# A nanobody against a charged helix and strand edge of HmoA

A protein surface rich in charged side chains poses an awkward problem for a binder. Those groups are well solvated in water, and covering them costs energy unless the partner offers something in return. The site considered here, on the heme-degrading monooxygenase HmoA from Pseudomonadota, was of this kind: a short helix, its flanking loops and the edge of a strand, with acidic and basic residues interspersed among aliphatic ones.

The target sequence was: MTEPSDNSRIYRLDKFVVPNPARGEFLARVRETHQLLKELPGFIRDFLMERSHTDDSFILVTLVEWQDEESIRNARAAVMDMHRKTEFDTREILARLGIEADIGNYRIAGD

The starting nanobody sequence was: QLQLVESGGGLVQAGGSLRLSCTASGSTSWMGWFRQGPGKEREFVASIIISNGKTYYADSVKGRFTISRDNAKNTLYLQMNSLKSEDTAVYYCAAVAAGNPDKFKLHWGKGTRVTVSS

The two are predicted to dock like this:
């Protein structure tokens, strides 16, 4: 088989519905997390993408490509450790800012 | 479906106290209070993280309001002291259900009205 990357790659996709007033604070936190992720083993690339949603909100989609499941498990642990050390709680930020989220891990759809 | 039932709203004189309650129908990871005054946007009041008990307050209520929770009853409280006319609002309980960290959705109560009279 000449395409091993298609079998092992994992894509984390987060979809956020973000009220416009929350943009500055939320994007700063997302960029900080992605700076950490870029340094971890198995990180391949990331994308931060946005579109308008309502007059008062926008959608942010973040996508991170990981080499394999081990890499994304280690990344989750590293992010949890960073949040613990900085006393950051994602649930507090999302709730206080009124942000909804849908998070998932994906692999390339097979035939 | 997580449901939230508030109680304890009413009419109170300025300087007085009132305690709001909110009971959740299931396990939560976060609970909090928001309020909406006449002609104003909804604003955050106070919250608590269920796993560690850490609390957060809006600056406008610090020192006057205390959020607490009875874990055994899934009940959130807001003790409101030294009430002012600007505290007049509909108070909404909000919560995030436990058990699915991949779906973050705020659930809302129907609200309980607090009127502070001079």
């Amino acid at each position: 088989m000449t395409e091993p990357s298609d079998n092992s790659r994992i894509y984390r996709l987060d979809k956020f519905v973000v009220p416009n007033p929350a943009r500055g604070e939320f994007l700063a936190r997302v960029r900080e997390t992605h700076q950490l992720l870029k340094e971890l083993p198995g990180f391949i690339r990331d994308f931060l993408m946005e579109r308008s949603h309502t007059d008062d909100s926008f959608i942010l989609v973040t996508l991170v490509e990981w080499q394999d499941e081990e890499s994304i498990r280690n990344a989750r642990a590293a992010v949890m450790d960073m949040h613990r050390k900085t006393e950051f709680d994602t649930r507090e930020i999302l709730a206080r800012l009124g942000i909804e989220a849908d998070i998932g891990n994906y692999r390339i759809a097979g035939d | 479906q997580l449901q939230l039932v508030e109680s304890g709203g009413g009419l109170v004189q300025a300087g007085g106290s009132l305690r709001l309650s909110c009971t959740a129908s299931g396990s939560t990871s976060w609970m909090g209070w928001f309020r909406q005054g006449p002609g104003k946007e909804r604003e955050f009041v106070a919250s608590i993280i269920i796993s560690n008990g850490k609390t957060y307050y809006a600056d406008s209520v610090k020192g006057r309001f205390t959020i607490s929770r009875d874990n055994a009853k899934n009940t959130l409280y807001l003790q409101m002291n030294s009430l002012k006319s600007e505290d007049t609002a509909v108070y909404y309980c909000a919560a995030v259900a436990a058990g699915n960290p991949d779906k973050f959705k705020l659930h809302w109560g129907k609200g309980t009205r607090v009127t502070v009279s001079s």

Every structure and outcome described here was computed, and none came from a binding experiment. Residues were numbered sequentially along each chain, with no antibody numbering scheme.

In the starting model, binder I49 lay against target D89 and E92 near the beginning of the helix. Binder Y56 also met target E92, while binder K54 formed a salt bridge with target E87. Farther along the helix, binder W30 and L106 covered target A95, and binder F44 rested on target R96. Binder residues 102 to 104 ran beside the target strand. Each step tested a variant of the incumbent, the best design up to that point, and substitutions were carried forward only when the variant displaced it.

## The helix face and the adjoining strand

Step 1, Y56R, left the prediction essentially unchanged. The tyrosine had lain against target E92, whereas the arginine formed a salt bridge with it and also pressed against the positively charged target R96. Elsewhere, binder E41 came near the like charge of target D56, and binder K103 lost its salt bridge with target D102. These costs may have cancelled the benefit of the new ion pair.

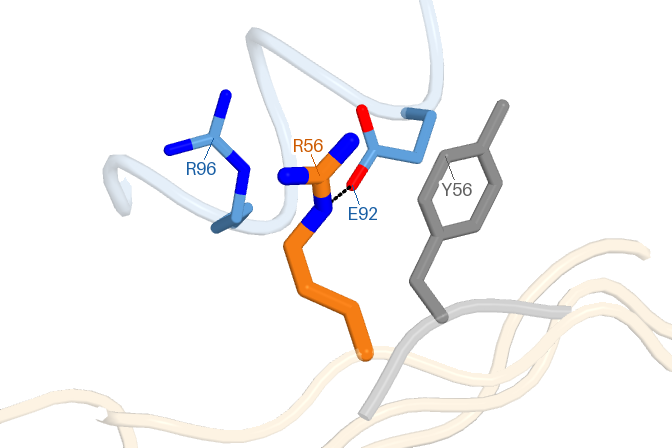
Binder Y56R is shown near target E92 and R96, with the old side chain in gray, the new one in orange and target residues in blue. Here and below, any dashes link polar atoms that lie close in one sampled model; some don't hold up in repeat predictions, and the text doesn't count them.

In step 2, I49V brought a predicted loss. Isoleucine had contacted target D89 and E92, and with valine the complex could not be placed reliably. Removing a single carbon may have weakened that contact in this background, although no dependable structure was available to show it.

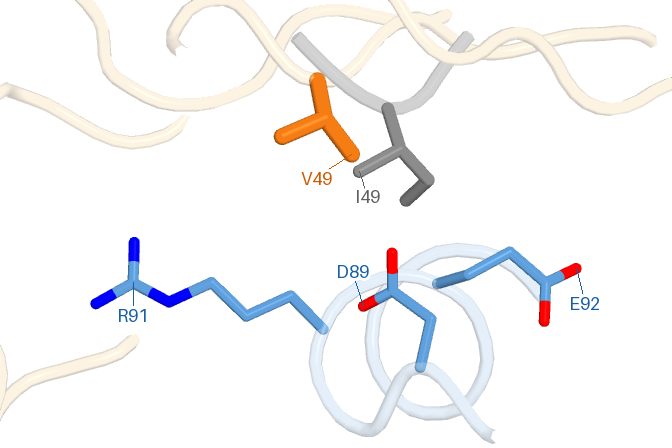
Binder I49V is shown with target D89, R91 and E92.

Step 3 combined Y56H with D102Y and made no appreciable difference to the prediction. Histidine only grazed target E92. Tyrosine at binder position 102 kept the main-chain hydrogen bond to target I103 but gave up the packing that aspartate had made there. Since backbone atoms supplied that bond, it could survive a change of side chain.

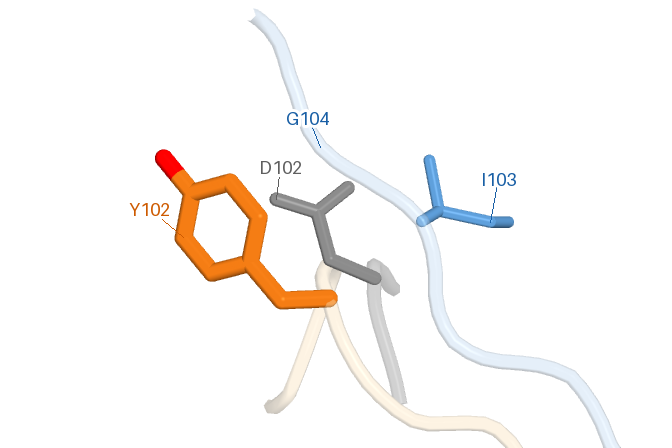
Binder D102Y appears beside target I103 and G104.

K103M, in step 4, was predicted to be about neutral. Lysine had both leaned on target D102 and paired with its charge, while methionine preserved only the packing. The salt bridge therefore seemed to contribute little, as is common for ion pairs that compete with water. The starting design remained the incumbent.

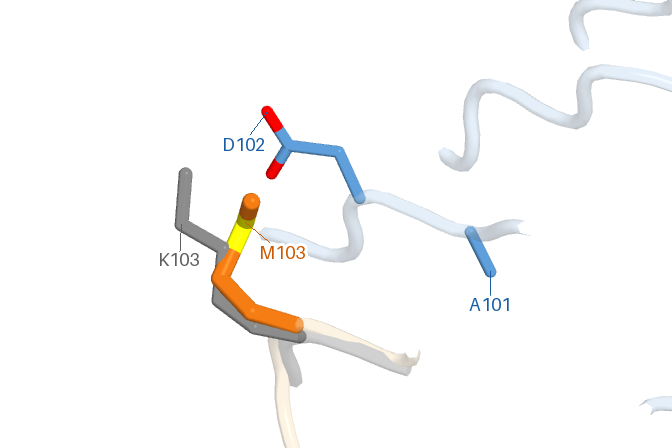
Binder K103M is shown with target A101 and D102.

## The junction of helix and strand

Step 5 introduced F104Q, with a large predicted loss. Phenylalanine had spanned target R91, L94 and A95 in the helix and A101 in the strand, and its backbone had hydrogen-bonded to that of A101. The glutamine variant had no trustworthy binding geometry. A polar amide was probably a poor match for surroundings made mostly of hydrocarbon.

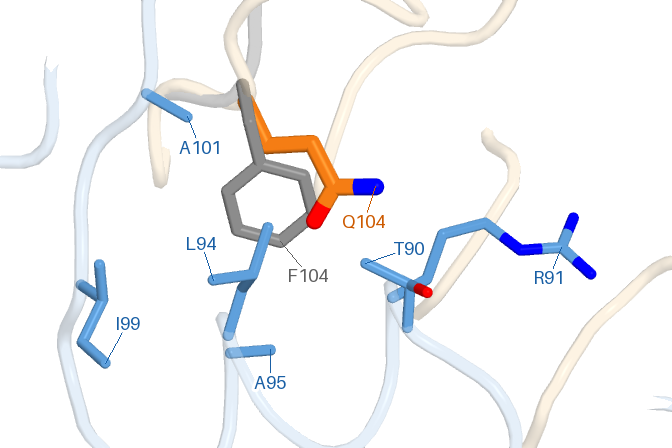
Binder F104Q is laid onto the incumbent's pose among target T90, R91, L94, A95, I99 and A101.

F104S followed in step 6 and also produced a large predicted loss. No convincing complex emerged. Serine could in principle have made the same backbone bond to target A101, so the result suggested that the position also needed a nonpolar side chain to set against target L94 and its neighbors.

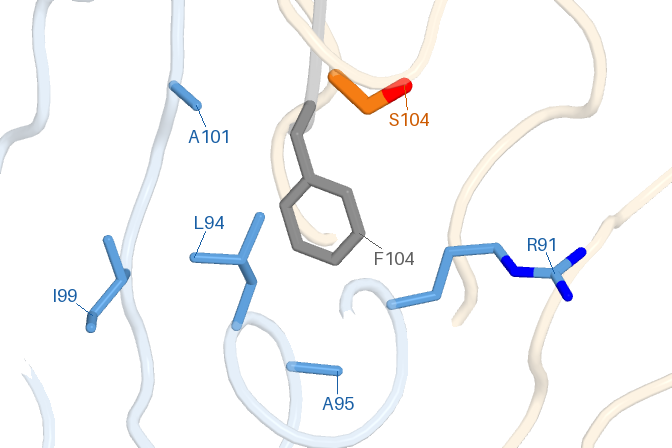
Binder F104S is laid onto the incumbent's pose beside target R91, L94, A95, I99 and A101.

Step 7, L106D, resulted in a predicted loss. Leucine had covered target A95, and the variant's position on the target was uncertain. An alanine methyl group offers a carboxylate nothing in exchange for its water, which was a plausible source of the penalty.

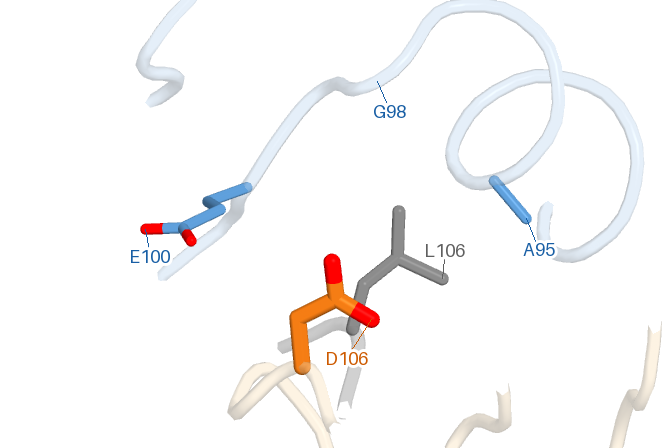
Binder L106D is superposed on the incumbent's pose near target A95, G98 and E100.

## From the start of the helix to the strand edge

With I49Y in step 8, the predicted loss was large. The isoleucine contacts with target D89 and E92 gave way to an unresolved arrangement. A long, rigid aromatic side chain may have been too bulky for the space beside the start of the helix.

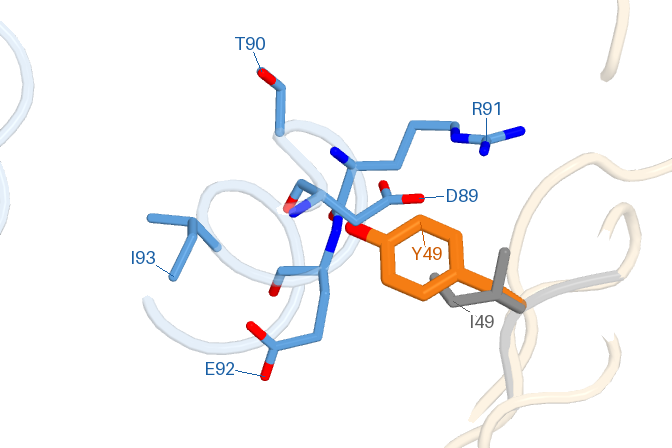
Binder I49Y is laid onto the incumbent's pose alongside target residues D89 to I93.

Step 9 paired I49R with D102F and gave a predicted loss. Arginine might have seemed a natural partner for target D89 and E92, but the variant did not dock convincingly, so neither new ion pairs nor the old backbone bond to target I103 could be established. The loss could not be assigned to either substitution alone.

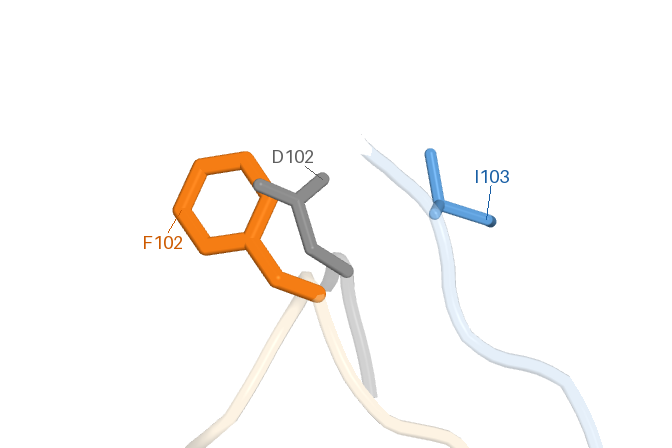
Binder D102F is shown next to target I103.

P101G and F104Y together, in step 10, led to a large predicted loss. Proline had only brushed target I103, whereas phenylalanine had occupied the junction of helix and strand. The variant lacked a reliable pose. Glycine may have loosened the binding loop, or the tyrosine hydroxyl may have been hard to accommodate, and the step did not distinguish these possibilities.

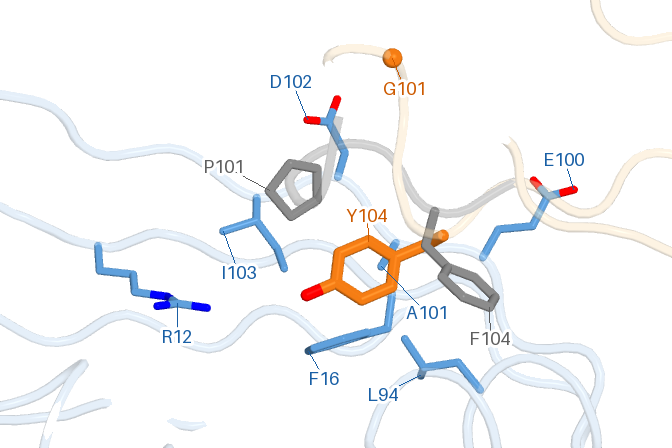
Binder F104Y and P101G are laid onto the incumbent's pose with target R12, F16, L94 and E100 to I103.

In step 11, N100G with K103T caused a large predicted loss. Asparagine had made no persistent contact with the target, and lysine had engaged target D102. Again the complex was poorly defined. Because methionine had been tolerated at binder position 103, the missing charge seemed an insufficient explanation. A flexible glycine, a short branched threonine or both may have altered the loop.

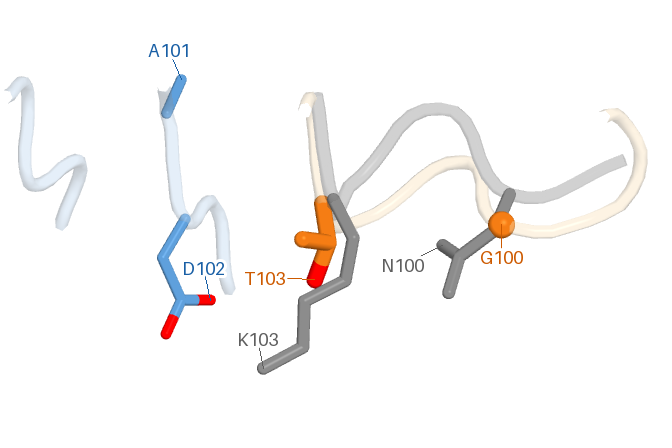
Binder K103T and N100G are shown with target A101 and D102.

Step 12 introduced F104V, with a predicted gain, and the variant became the incumbent. Valine retained the packing against target L94 and A101 and the backbone bond to A101, while relinquishing target R91 and A95. Elsewhere, binder F34 now reached target R96, and binder L106 reached target G98. A compact nonpolar residue, well suited to strand geometry, may have let the neighboring surfaces settle together. Set beside the serine and glutamine results, this suggested that hydrophobic character mattered more than bulk.

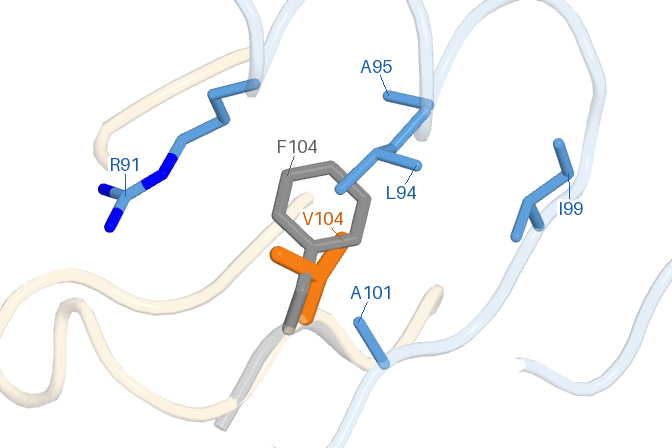
Binder F104V is shown among target R91, L94, A95, I99 and A101.

## The charged side chains of the helix

S29D and I49L, added in step 13, yielded a predicted gain and were both carried forward with V104. Serine had hydrogen-bonded to target R91, and aspartate formed a salt bridge there while staying packed against the arginine. Leucine kept the contact with target D89 but not with E92. The new charge pair was an attractive explanation, although neither substitution was tested by itself.

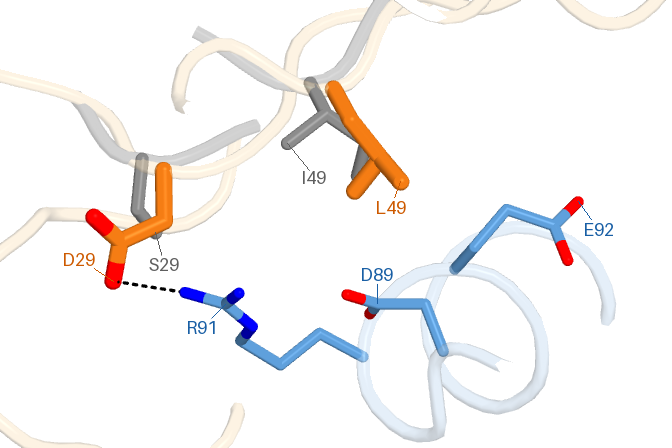
Binder I49L and S29D appear with target D89, R91 and E92.

Step 14, W30Y, registered a predicted loss. Both rings lay against target E92 and A95, so the local contacts did not explain the difference. The salt bridge between binder K54 and target E87 disappeared, however, hinting that the broader indole had helped to position the binder.

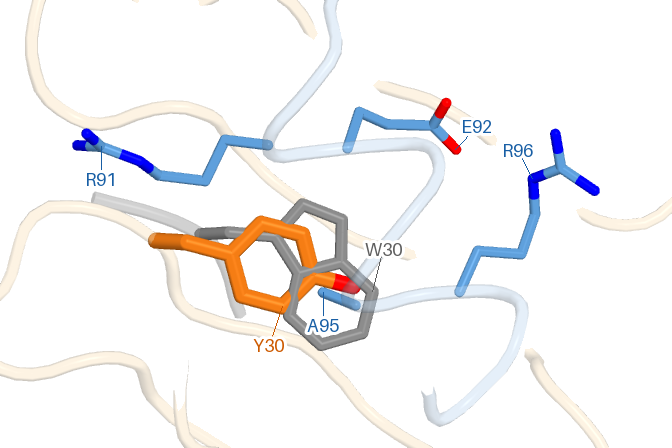
Binder W30Y is shown against target R91, E92, A95 and R96.

For S47K in step 15, the outcome was a large predicted loss. Serine had made only marginal contact with target E92, and the lysine variant could not be positioned with confidence. Whatever attraction the glutamate offered may have been outweighed by crowding or by the nearby positive charge of target R96.

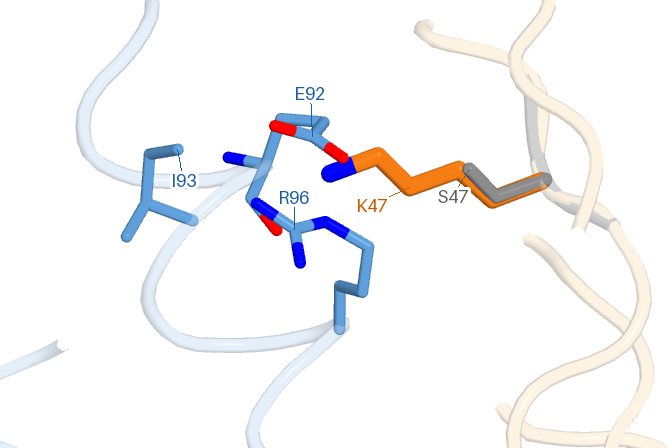
Binder S47K is superposed on the incumbent's pose near target E92, I93 and R96.

## The strand pairing and its neighbors

Step 16 combined K103T with V104F and incurred a large predicted loss. Phenylalanine recovered its contacts with target R91 and A95. Threonine abandoned the lysine's packing on target D102 and scarcely reached A101, and binder K54 lost its salt bridge with target E87. The earlier preference for valine suggested that phenylalanine bore some of the cost, but the share due to threonine was not isolated.

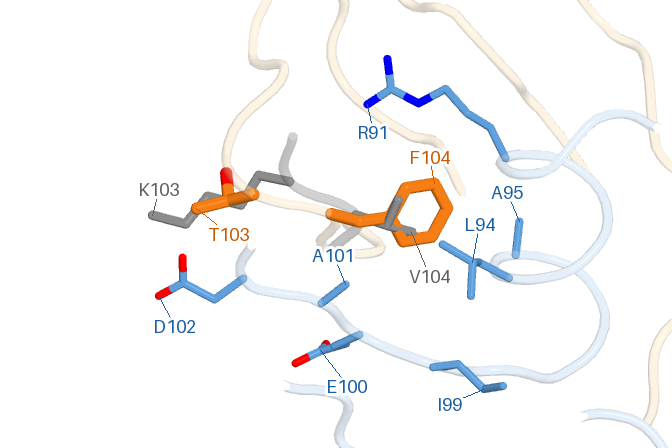
Binder V104F and K103T are shown with target R91, L94, A95 and I99 to D102.

W30Y and V104I, in step 17, amounted to a predicted loss. Tyrosine still met target E92 and A95, and isoleucine reproduced the valine's packing on target L94 and A101, along with its backbone bond. W30Y alone had already been unfavorable, so the step gave no clear verdict on isoleucine.

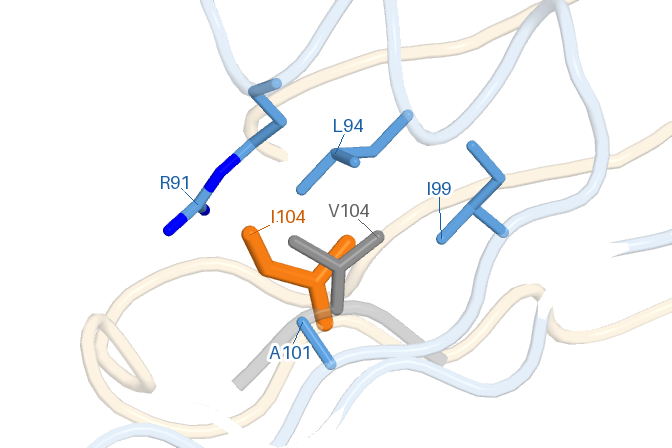
Binder V104I appears among target R91, L94, I99 and A101.

Step 18 made the single substitution D102I, and the predicted loss was large. The backbone bond to target I103 persisted, but packing against that residue vanished. This hardly accounted for the outcome, since tyrosine had shed the same contact in the neutral pair of step 3. Branching close to the backbone may have disturbed the loop, or the position may have become less tolerant in this background.

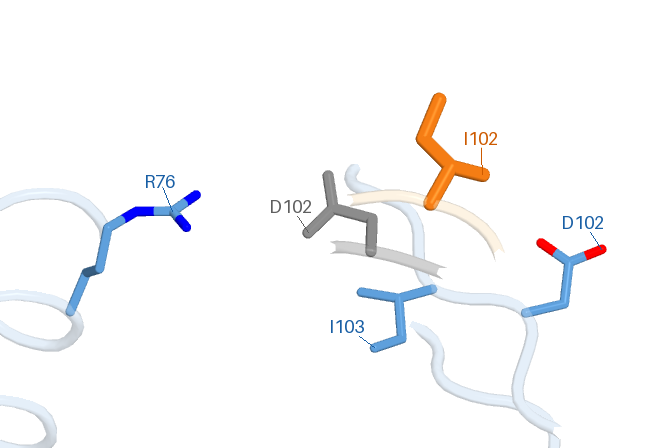
Binder D102I is shown with target R76, D102 and I103.

## The outer face of the helix

In step 19, L49V with Y56V delivered a predicted gain and displaced the incumbent. The contact of binder residue 49 moved from target D89 to E92, and that of residue 56 from target E92 to R96. Binder W30 also reached target R96, while binder P101 and K103 gained backbone hydrogen bonds to target R91. The smaller side chains may have allowed the helix to seat differently. Valine at position 49 had been unfavorable in step 2, so either its effect depended on its neighbors or Y56V outweighed its cost.

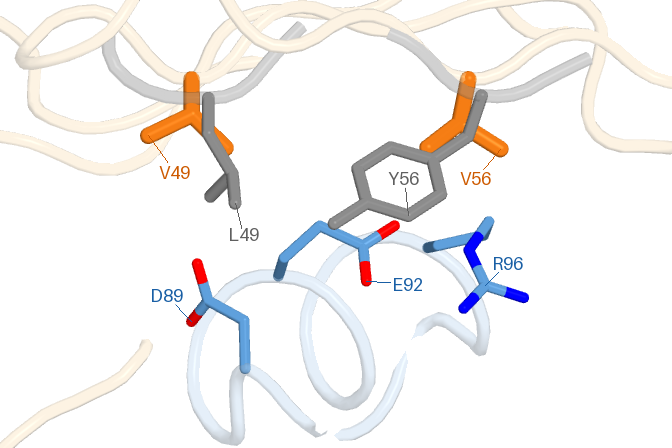
Binder L49V and Y56V are shown with target D89, E92 and R96.

## The interface as a whole

The design from step 19 was the best of the series. It differed from the start by S29D, I49V, Y56V and F104V, which together gave a large predicted gain, and its interface was modelled with confidence.

Its sequence was: QLQLVESGGGLVQAGGSLRLSCTASGSTDWMGWFRQGPGKEREFVASIVISNGKTVYADSVKGRFTISRDNAKNTLYLQMNSLKSEDTAVYYCAAVAAGNPDKVKLHWGKGTRVTVSS

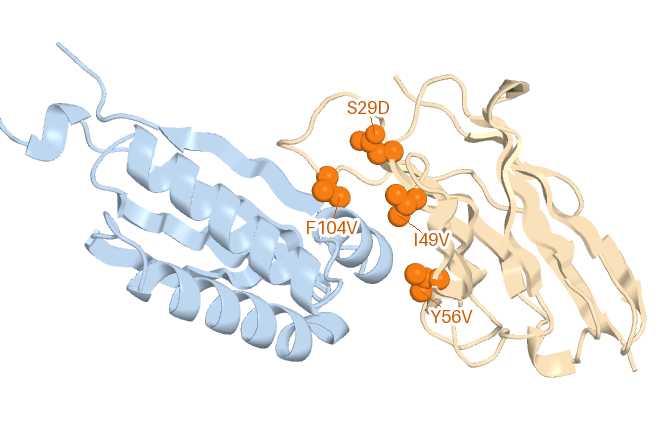
The whole final complex is shown with the target in pale blue, the binder in pale orange and the side chains that differ from the start as orange spheres.

At the strand edge, the predictions favored a loop held by main-chain hydrogen bonds, from binder D102 to target I103 and from binder V104 to target A101. Position 104 was best served by a compact hydrophobic side chain facing target L94. Leucine suited position 106, where it covered target A95 and G98 and made a backbone hydrogen bond to E100. Binder position 103 accepted a long side chain with or without a charge, and aspartate was the safest choice at binder position 102.

On the helix, the favored design surrounded target R91 with an aspartate at binder position 29 and backbone hydrogen bonds from binder N100, P101 and K103. Target E92 and R96 were met by packing instead, with tryptophan at binder position 30, phenylalanines at 34 and 44, and valines, introduced together, at 49 and 56.

The predictions argued against polar side chains at binder position 104, a carboxylate at 106, tyrosine at 30 or 49, and isoleucine at 102. Threonine at 103 remained suspect, though it was only tested alongside other substitutions. Long basic side chains at 47, 49 or 56 appeared in no improved variant, despite the acidic target residues nearby. Overall, the predictions favored close nonpolar fit and backbone hydrogen bonding, with charge pairing reserved for selected partners such as target R91.